# Mutating an antibody Fv against an AraC family regulator

The target is an AraC family transcriptional regulator from Bacillota, possibly a single domain of it.

Target sequence (residues unprefixed): MRIDRIMFKVEQVRKGLSVTENAERSGLSRCTVTAVKNGKSCSRQTAEKLVSVLGEGIMENGERYGTHS

Starting Fv (heavy chain H:, light chain L:, each numbered sequentially): VH: EVQLVQSGAEVKKPGASVKVSCKASGYTDDDYSIYWVRQAPGQGLEWIGEILVQLGITNFNEKFKSRATLTVDTSTSTAYLELSSLRSEDTAVYYCARVRDGHYWGQGTLVTVSS VL: DIQMTQSPSSLSASVGDRVTITCKASQNIYRQVAWFQQKPGKAPKGLIYSASYLQSGVPSRFSGSGSGTDFTLTISSLQPEDFATYYCQQYYNLPYTFGQGTKVEIK

Predicted complex (target, then binder):
Amino acid sequence: MRIDRIMFKVEQVRKGLSVTENAERSGLSRCTVTAVKNGKSCSRQTAEKLVSVLGEGIMENGERYGTHS
Amino acid sequence: EVQLVQSGAEVKKPGASVKVSCKASGYTDDDYSIYWVRQAPGQGLEWIGEILVQLGITNFNEKFKSRATLTVDTSTSTAYLELSSLRSEDTAVYYCARVRDGHYWGQGTLVTVSS
Amino acid sequence: DIQMTQSPSSLSASVGDRVTITCKASQNIYRQVAWFQQKPGKAPKGLIYSASYLQSGVPSRFSGSGSGTDFTLTISSLQPEDFATYYCQQYYNLPYTFGQGTKVEIK
Repeated sequence: MRIDRIMFKVEQVRKGLSVTENAERSGLSRCTVTAVKNGKSCSRQTAEKLVSVLGEGIMENGERYGTHS
Repeated sequence: EVQLVQSGAEVKKPGASVKVSCKASGYTDDDYSIYWVRQAPGQGLEWIGEILVQLGITNFNEKFKSRATLTVDTSTSTAYLELSSLRSEDTAVYYCARVRDGHYWGQGTLVTVSS
Repeated sequence: DIQMTQSPSSLSASVGDRVTITCKASQNIYRQVAWFQQKPGKAPKGLIYSASYLQSGVPSRFSGSGSGTDFTLTISSLQPEDFATYYCQQYYNLPYTFGQGTKVEIK
């Protein structure tokens, strides 16, 4: 699963969350949250946990492949 | 603890602009946004827009997009909402708010638009 | 836009009563709901965030529950200072939207 790094940062700022607070709310390790924030791919389960905290806007869609932009 | 203190009441004529300030005490962190809400007399709450200070990004409710401007002066920790082309239906109390371990609101600024 | 529907629109209650106010979202917002109290002429005051987290300084008689689309604010034993209007807000997606409010009045 691929997370949009820009939207991830945007949503953390919008909701007033640090990496530590995001990890606590999502039930993920700080290491996992940091890795995904920095562009590492993740499992579907990890993505769902992050969406539950940051919203569906963090998910990468077809716009990143140039055919949807 | 974040505290938000807003500027005083304004009286404006239709067609004018208003600029409301919102000073945050404890403004030491770029991880927060400021959002703005208004409440017309006897009415519910309406979200106007937000500014993400660190990122320099603003987003607006479509209703206000053409008339609203959000800025921040980081040297004074003060956010501003400017609303132009005022109409009588813009008469409302305008609030700033911030999220950090909950939602914290300024005291509100009454803007009255009358001829 | 996500619509938030509160019920009831108003209620009358006595000091000591248990009061329950509900809020329904038009789509899944997970736990991204906040509850506010507003007295006439005053700014909203945050009570609950993330569906069930009590804000600092808020009395423990206030509680929140729910996830997904259905959310509840409960006042376990109503006090004289609790007569006010209550709003829910979703902050899951922009634009943030509010319920229409629930006015709690003296019976």

Every verdict on binding here comes from scoring the interfaces of predicted structures, and nothing is measured.

## H:V99P, H:R100G, L:R31I and L:Y53W

H:V99 rests against target K15 and L:Y53 against R25, while neither binder arginine has a steady partner. What do these four mutations do?

Prediction: The variant ranks better and becomes the current lead. H:P99 and L:W53 keep the same partners, H:G100 and L:I31 make glancing contacts, and L:Q32 gains hydrogen bonds to K15 and the V51 backbone. Removing positive charge near K15 and R25 may help, though no mutation can be credited alone.

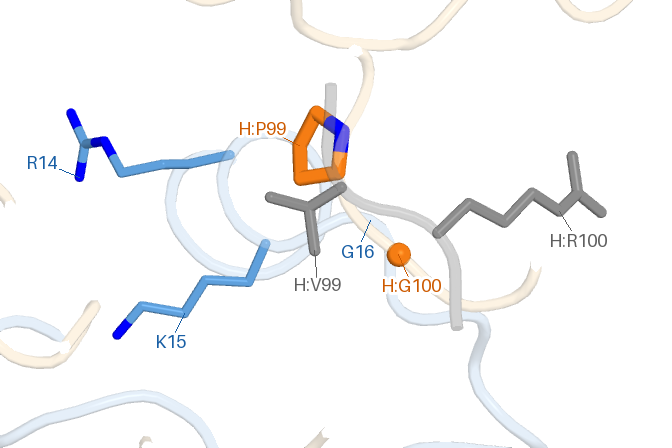
H:V99P and H:R100G beside R14, K15 and G16, with old side chains gray, new ones orange and target residues blue. The close-ups each come from a single predicted structure, whose polar contacts are dashed; only those that persist from model to model count as bonds in the text.

## L:Y96W

L:Y96 lies against R14. How does a larger ring fare?

Prediction: Predicted affinity rises, and the mutation is carried forward. L:W96 still meets R14, and L:Y91 gains a backbone hydrogen bond to K15. The broader indole probably offers the arginine a better packing surface.

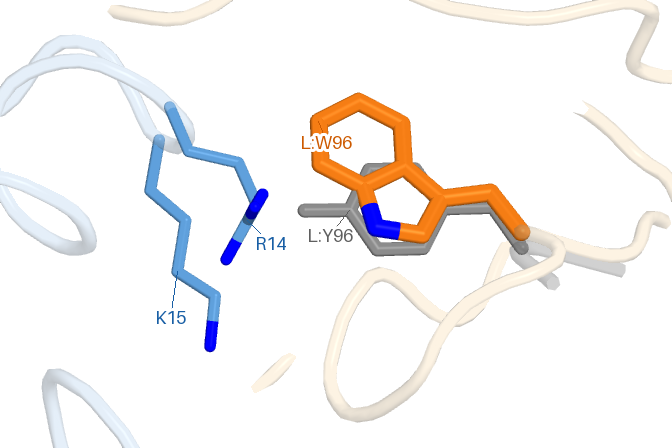
L:Y96W beside target R14 and K15.

## H:D29F, H:L55F and L:Y92N

H:L55 covers the helical residues K9, V10 and V13, L:Y92 touches G55, and H:D29 has no stable contact. What follows from replacing them?

Prediction: This is a better predicted binder and takes over as the current lead. H:F55 covers the same patch, the L:N92 backbone hydrogen-bonds to K15, and H:F29 remains unengaged. Aromatic packing on the helix or the new bond could contribute.

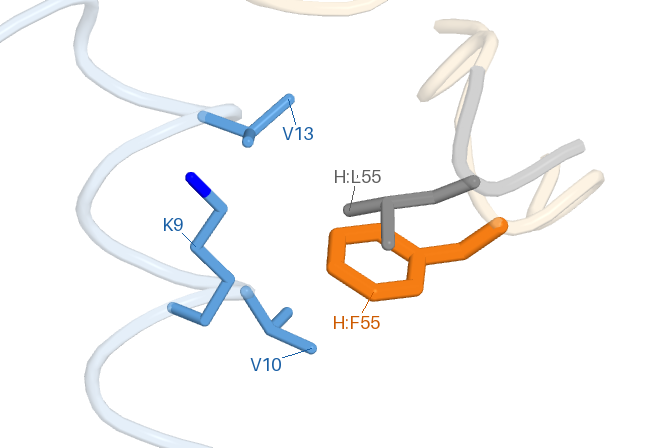
H:L55F with target K9, V10 and V13.

## H:Y32L, H:F55S, H:D101N and L:Y30Q

H:Y32 touches G16, H:F55 covers the V10 patch, and H:D101 sits near the like-charged E21. L:Y30 contacts V51, S52 and E56. How does this combination rank?

Prediction: It ranks worse than the current lead. H:N101 hydrogen-bonds to E21, but H:S55 loses the helix, H:L32 only grazes the target and L:Q30 keeps just S52. Lost aromatic packing likely outweighs any relief of charge repulsion.

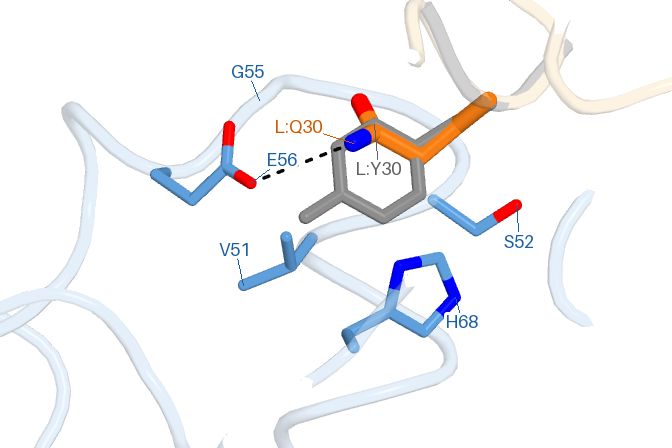
L:Y30Q with target V51, S52 and E56.

## L:Q32Y

L:Q32 touches V53 and hydrogen-bonds to K15 and the backbone of V51 and S52. What happens with tyrosine?

Prediction: Predicted affinity falls sharply. L:Y32 leans on K15 and V53 and bonds to the V53 backbone, but the original hydrogen bonds vanish and the pose shifts. The ring seems too bulky to replace the amide.

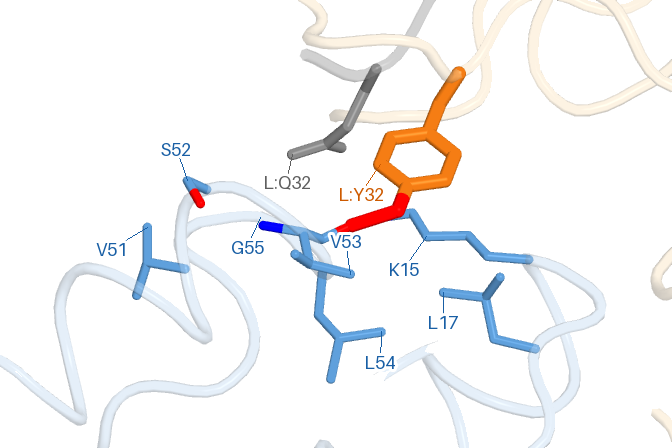
L:Q32Y among target K15, V51, S52 and V53.

## H:L52Y, L:I31K and L:Y91W

H:L52 sits against V13 and R14, L:I31 touches V53, and L:Y91 holds K15 through packing and a backbone hydrogen bond. What do larger residues bring?

Prediction: The variant is far inferior by the score. H:Y52 reaches V10 and bonds to R14, but L:K31 and L:W91 scarcely meet the target. Crowding around R14 and K15 is a plausible cause.

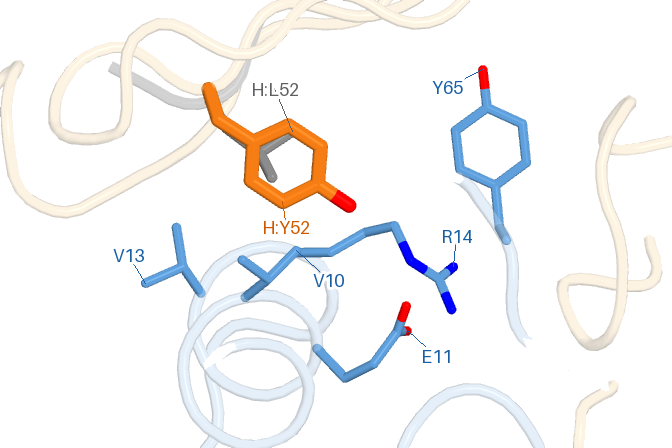
H:L52Y near target V10, V13 and R14.

## H:V53I

H:V53 has no lasting contact with the target. Does an extra carbon matter?

Prediction: The mutation is predicted to be neutral, so the current lead stays. H:I53 also finds no partner, which probably explains the indifference.

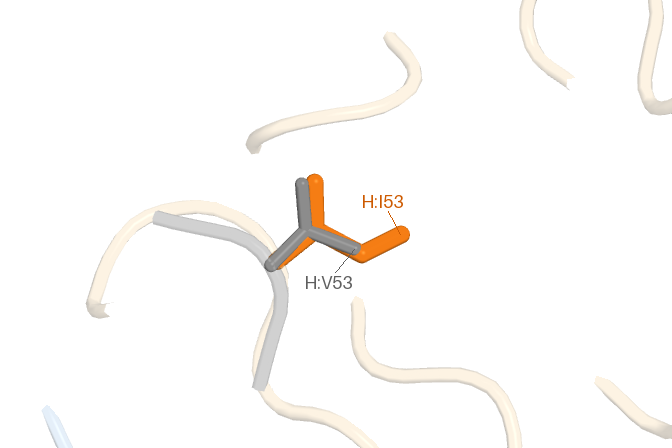
H:V53I, with no target residue close enough to draw.

## L:Q32K

The amide of L:Q32 links K15 to the backbone of V51 and S52. How does lysine compare?

Prediction: It gives a poorer predicted binder. L:K32 keeps the backbone bonds and touches K15, but no longer hydrogen-bonds to it. Glutamine can both accept and donate hydrogen bonds, whereas lysine only donates and brings a like charge toward K15, which may explain the loss.

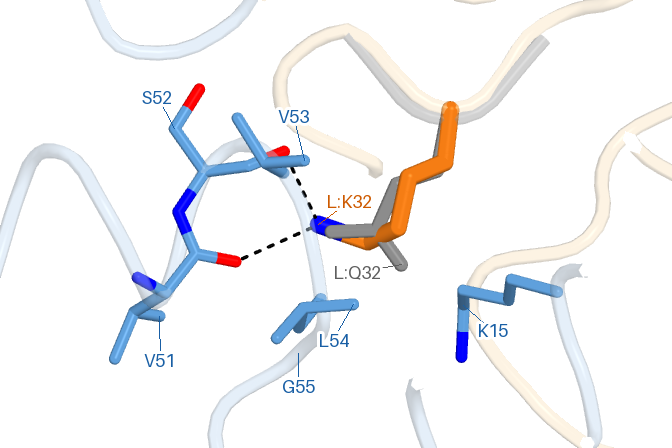
L:Q32K among target K15, V51, S52 and V53.

## L:Y30G, L:S50V and L:N92D

L:Y30 spans V51, S52 and E56, L:S50 hydrogen-bonds to R25, and the L:N92 backbone bonds to K15. What is the effect of changing all three?

Prediction: The set is predicted to be strongly deleterious. L:G30 loses contact, L:V50 touches R25 without a hydrogen bond, and L:D92 only brushes K15 and G55. These losses probably add up.

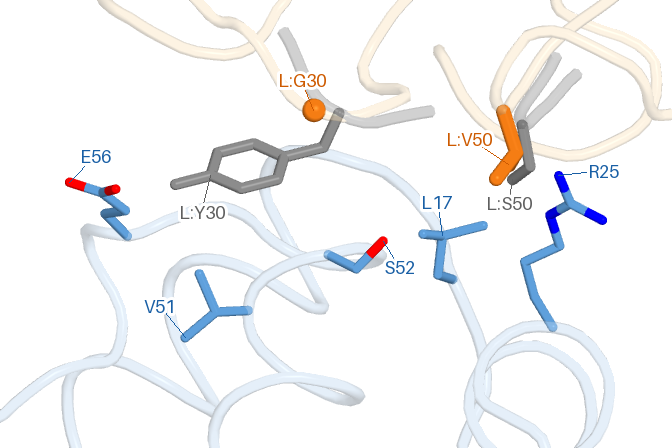
L:Y30G and L:S50V with target R25, V51, S52 and E56.

## H:P99L

H:P99 nestles against K15. What does leucine do here?

Prediction: Predicted affinity falls. Although larger, H:L99 merely skims R14, K15 and G16. Proline's compact ring may fit better or hold the binder loop in a useful shape.

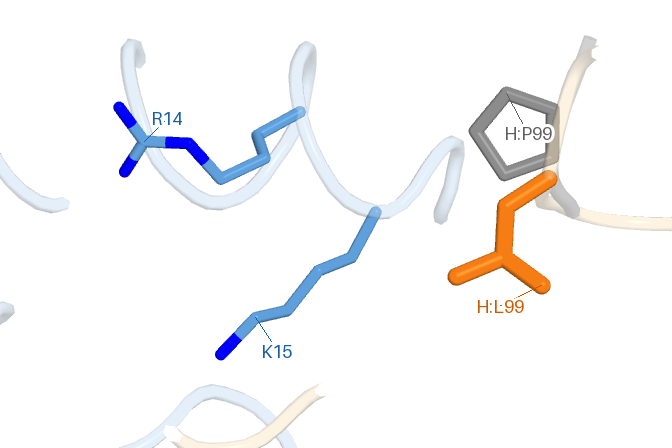
H:P99L beside target R14 and K15.

## L:Y30F

L:Y30 lies across V51, S52 and E56 and hydrogen-bonds to E56. What if its hydroxyl is removed?

Prediction: The ranking is about the same, and the current lead keeps tyrosine. L:F30 retains the packing without the bond, suggesting that the ring matters more than the hydroxyl.

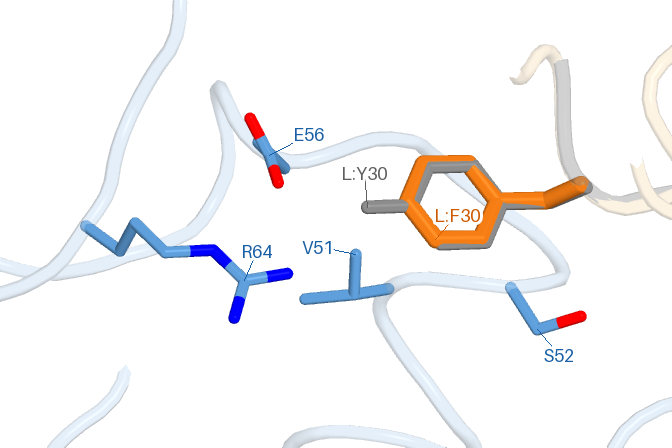
L:Y30F with target V51, S52 and E56.

## H:D30W, H:G100A and L:Y91D

H:D30 grazes V13, H:G100 skims K15 and G16, and L:Y91 lies along K15. Where does this trio rank?

Prediction: It ranks far worse. H:A100 gains a backbone bond to K15 and contact with G16, while H:W30 finds no partner. L:D91 keeps its backbone bond but loses the packing against K15, and L:Y49 lets go of K15 and L17. A looser aromatic surround for K15 may be responsible.

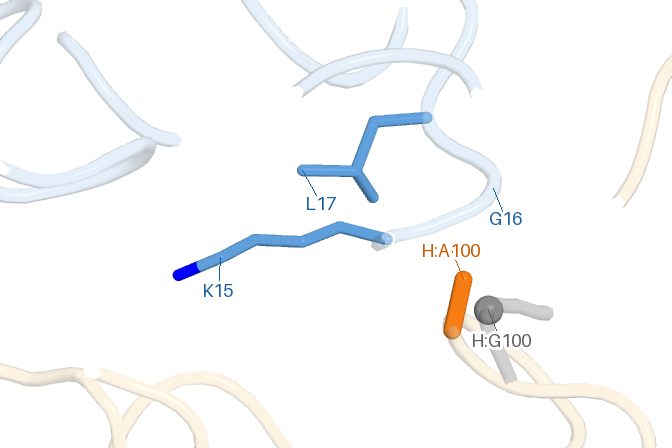
H:G100A beside target K15, G16 and L17.

## H:D101H, L:Y30S and L:Y49V

H:D101 is near E21, and L:Y30 covers the V51 patch. The framework residue L:Y49 touches L17 and bonds to the K15 backbone. How do their replacements fare?

Prediction: The result is a much poorer predicted binder. H:H101 makes only faint contacts, L:S30 trades packing for a bond to the S52 backbone, and L:V49 disengages. Losing both rings likely costs more than removing the repulsion returns.

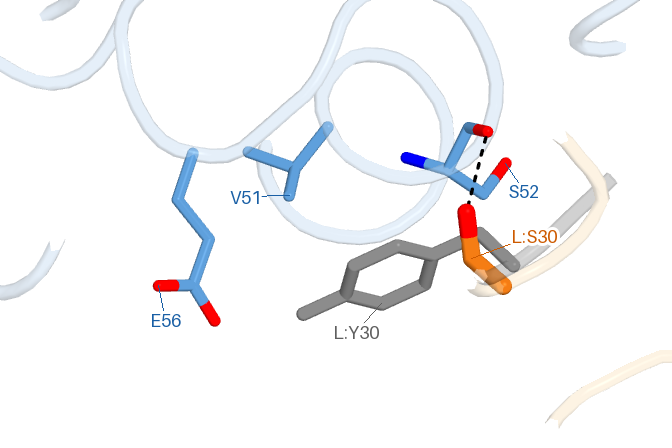
L:Y30S with target V51, S52 and E56.

## H:D31Y

H:D31 just brushes V13. What changes with an aromatic side chain?

Prediction: Predicted affinity is essentially unchanged, and the mutation is not kept. H:Y31 meets V13 just as lightly, so this position appears peripheral.

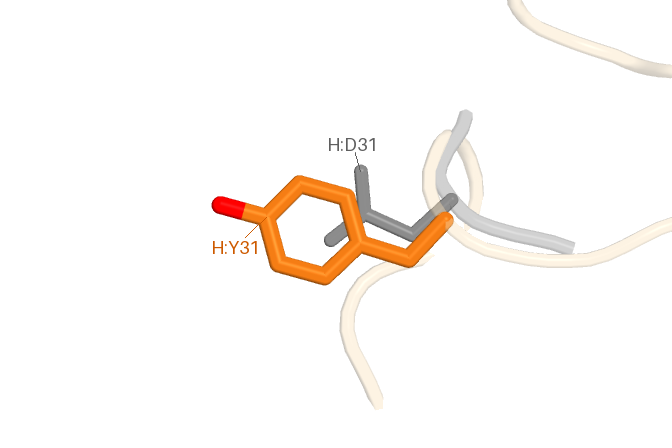
H:D31Y, with no target residue near enough to show.

## H:L52T, L:Y30L and L:I31G

H:L52 contacts V13 and R14, L:Y30 spans V51, S52 and E56, and L:I31 touches V53. What do smaller residues bring?

Prediction: By the score, this variant is markedly inferior. H:T52 keeps both partners, but L:L30 holds only V51 and L:G31 has no steady contact. L:Q32 also loses its bond to V51. Thinner coverage of this helix is a likely contributor.

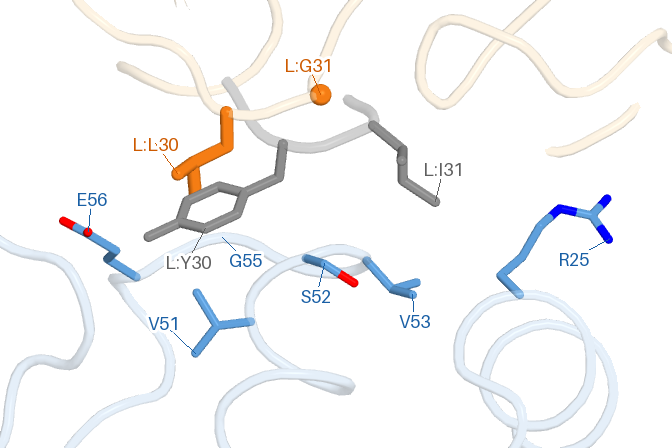
L:Y30L and L:I31G with target V51, S52, V53 and E56.

## H:L52F, H:F55Y and L:Y91H

H:L52 and H:F55 together cover K9, V10, V13 and R14, while L:Y91 flanks K15. How does this set of rings compare?

Prediction: Predicted affinity falls steeply. H:F52 adds contact with V10, but H:Y55 only grazes K9 and L:H91 keeps just its backbone bond. H:S33 loses its bonds to V13 and R14, perhaps because the added bulk unseats the helix.

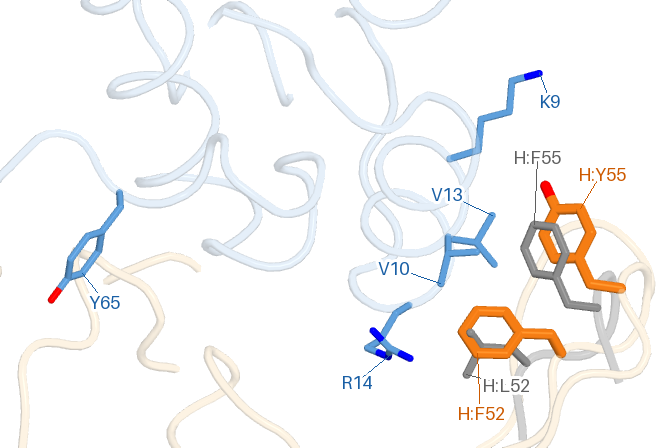
H:L52F and H:F55Y with target K9, V10, V13 and R14.

## H:Y32T, H:L52Y, H:F55T and L:L94R

H:Y32 touches G16, H:L52 and H:F55 line the V13 helix, and L:L94 lightly meets R14. What happens when all four change?

Prediction: Together they are predicted to be highly deleterious. The pose shifts, H:T55 leaves the helix and L:W96 loses R14. L:R94 forms a salt bridge with E11 but sits near the positive R14 and K15. Repulsion and lost packing may both contribute.

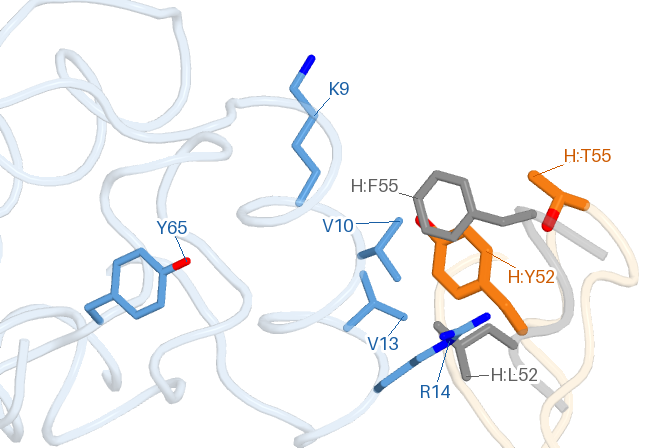
H:L52Y and H:F55T with target K9, V10, V13 and R14.

## H:S33D, H:E50S, H:I57S and H:D101E

H:S33 bonds to the backbone of V13 and R14, and H:E50 forms a salt bridge with R14. H:I57 skims V10, and H:D101 lies near E21. What comes of these replacements?

Prediction: The variant ranks far worse. It cannot be placed reliably on the target, so no new contacts explain the result. Disrupting the polar grip on R14 is one possibility.

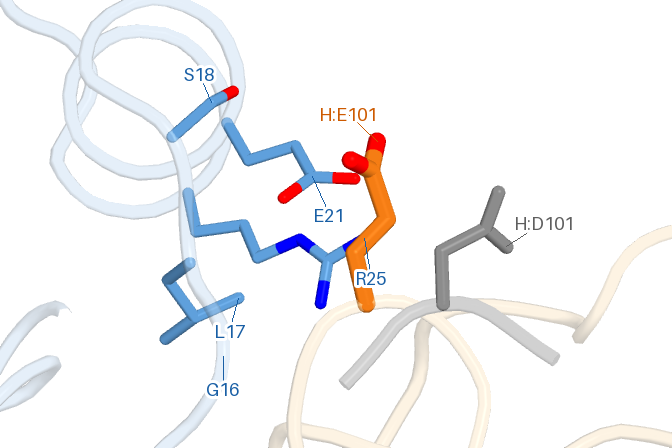
H:D101E, overlaid on the current lead's pose, near target G16, L17 and E21.

## The final design and what the target wants

The best design carries H:D29F, H:L55F, H:V99P, H:R100G, L:R31I, L:Y53W, L:Y92N and L:Y96W. It ranks far better than the start, and its interface is predicted with confidence.

Final sequence: VH: EVQLVQSGAEVKKPGASVKVSCKASGYTFDDYSIYWVRQAPGQGLEWIGEILVQFGITNFNEKFKSRATLTVDTSTSTAYLELSSLRSEDTAVYYCARPGDGHYWGQGTLVTVSS VL: DIQMTQSPSSLSASVGDRVTITCKASQNIYIQVAWFQQKPGKAPKGLIYSASWLQSGVPSRFSGSGSGTDFTLTISSLQPEDFATYYCQQYNNLPWTFGQGTKVEIK

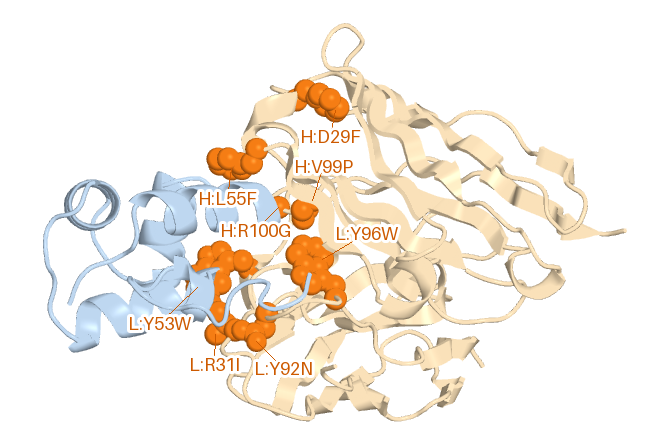
The final complex, with the target pale blue, the binder pale orange and side chains that differ from the start as orange spheres.

The predictions favor a close fit around target R14 and K15. R14 is held by acidic H:E50, small polar H:S33 and the broad ring of L:W96. K15 is met by compact H:P99, aromatic L:Y49 and L:Y91, the L:N92 backbone and the amide of L:Q32. Single mutations support L:W96, H:P99 and L:Q32 most directly.

On the flanking helices, the predictions favor hydrophobic cover: leucine at H:52 and phenylalanine at H:55 around V13, and tyrosine or phenylalanine at L:30 over V51 and S52. L:S50 and L:W53 add a hydrogen bond and packing at R25. These preferences are less certain because they rest mostly on combined mutations.

The modelled results argue against a ring or positive charge at L:32 and leucine at H:99. They also disfavor combinations that strip away contacting aromatics, enlarge H:52 or remove the salt bridge to R14, even when a new contact appears elsewhere.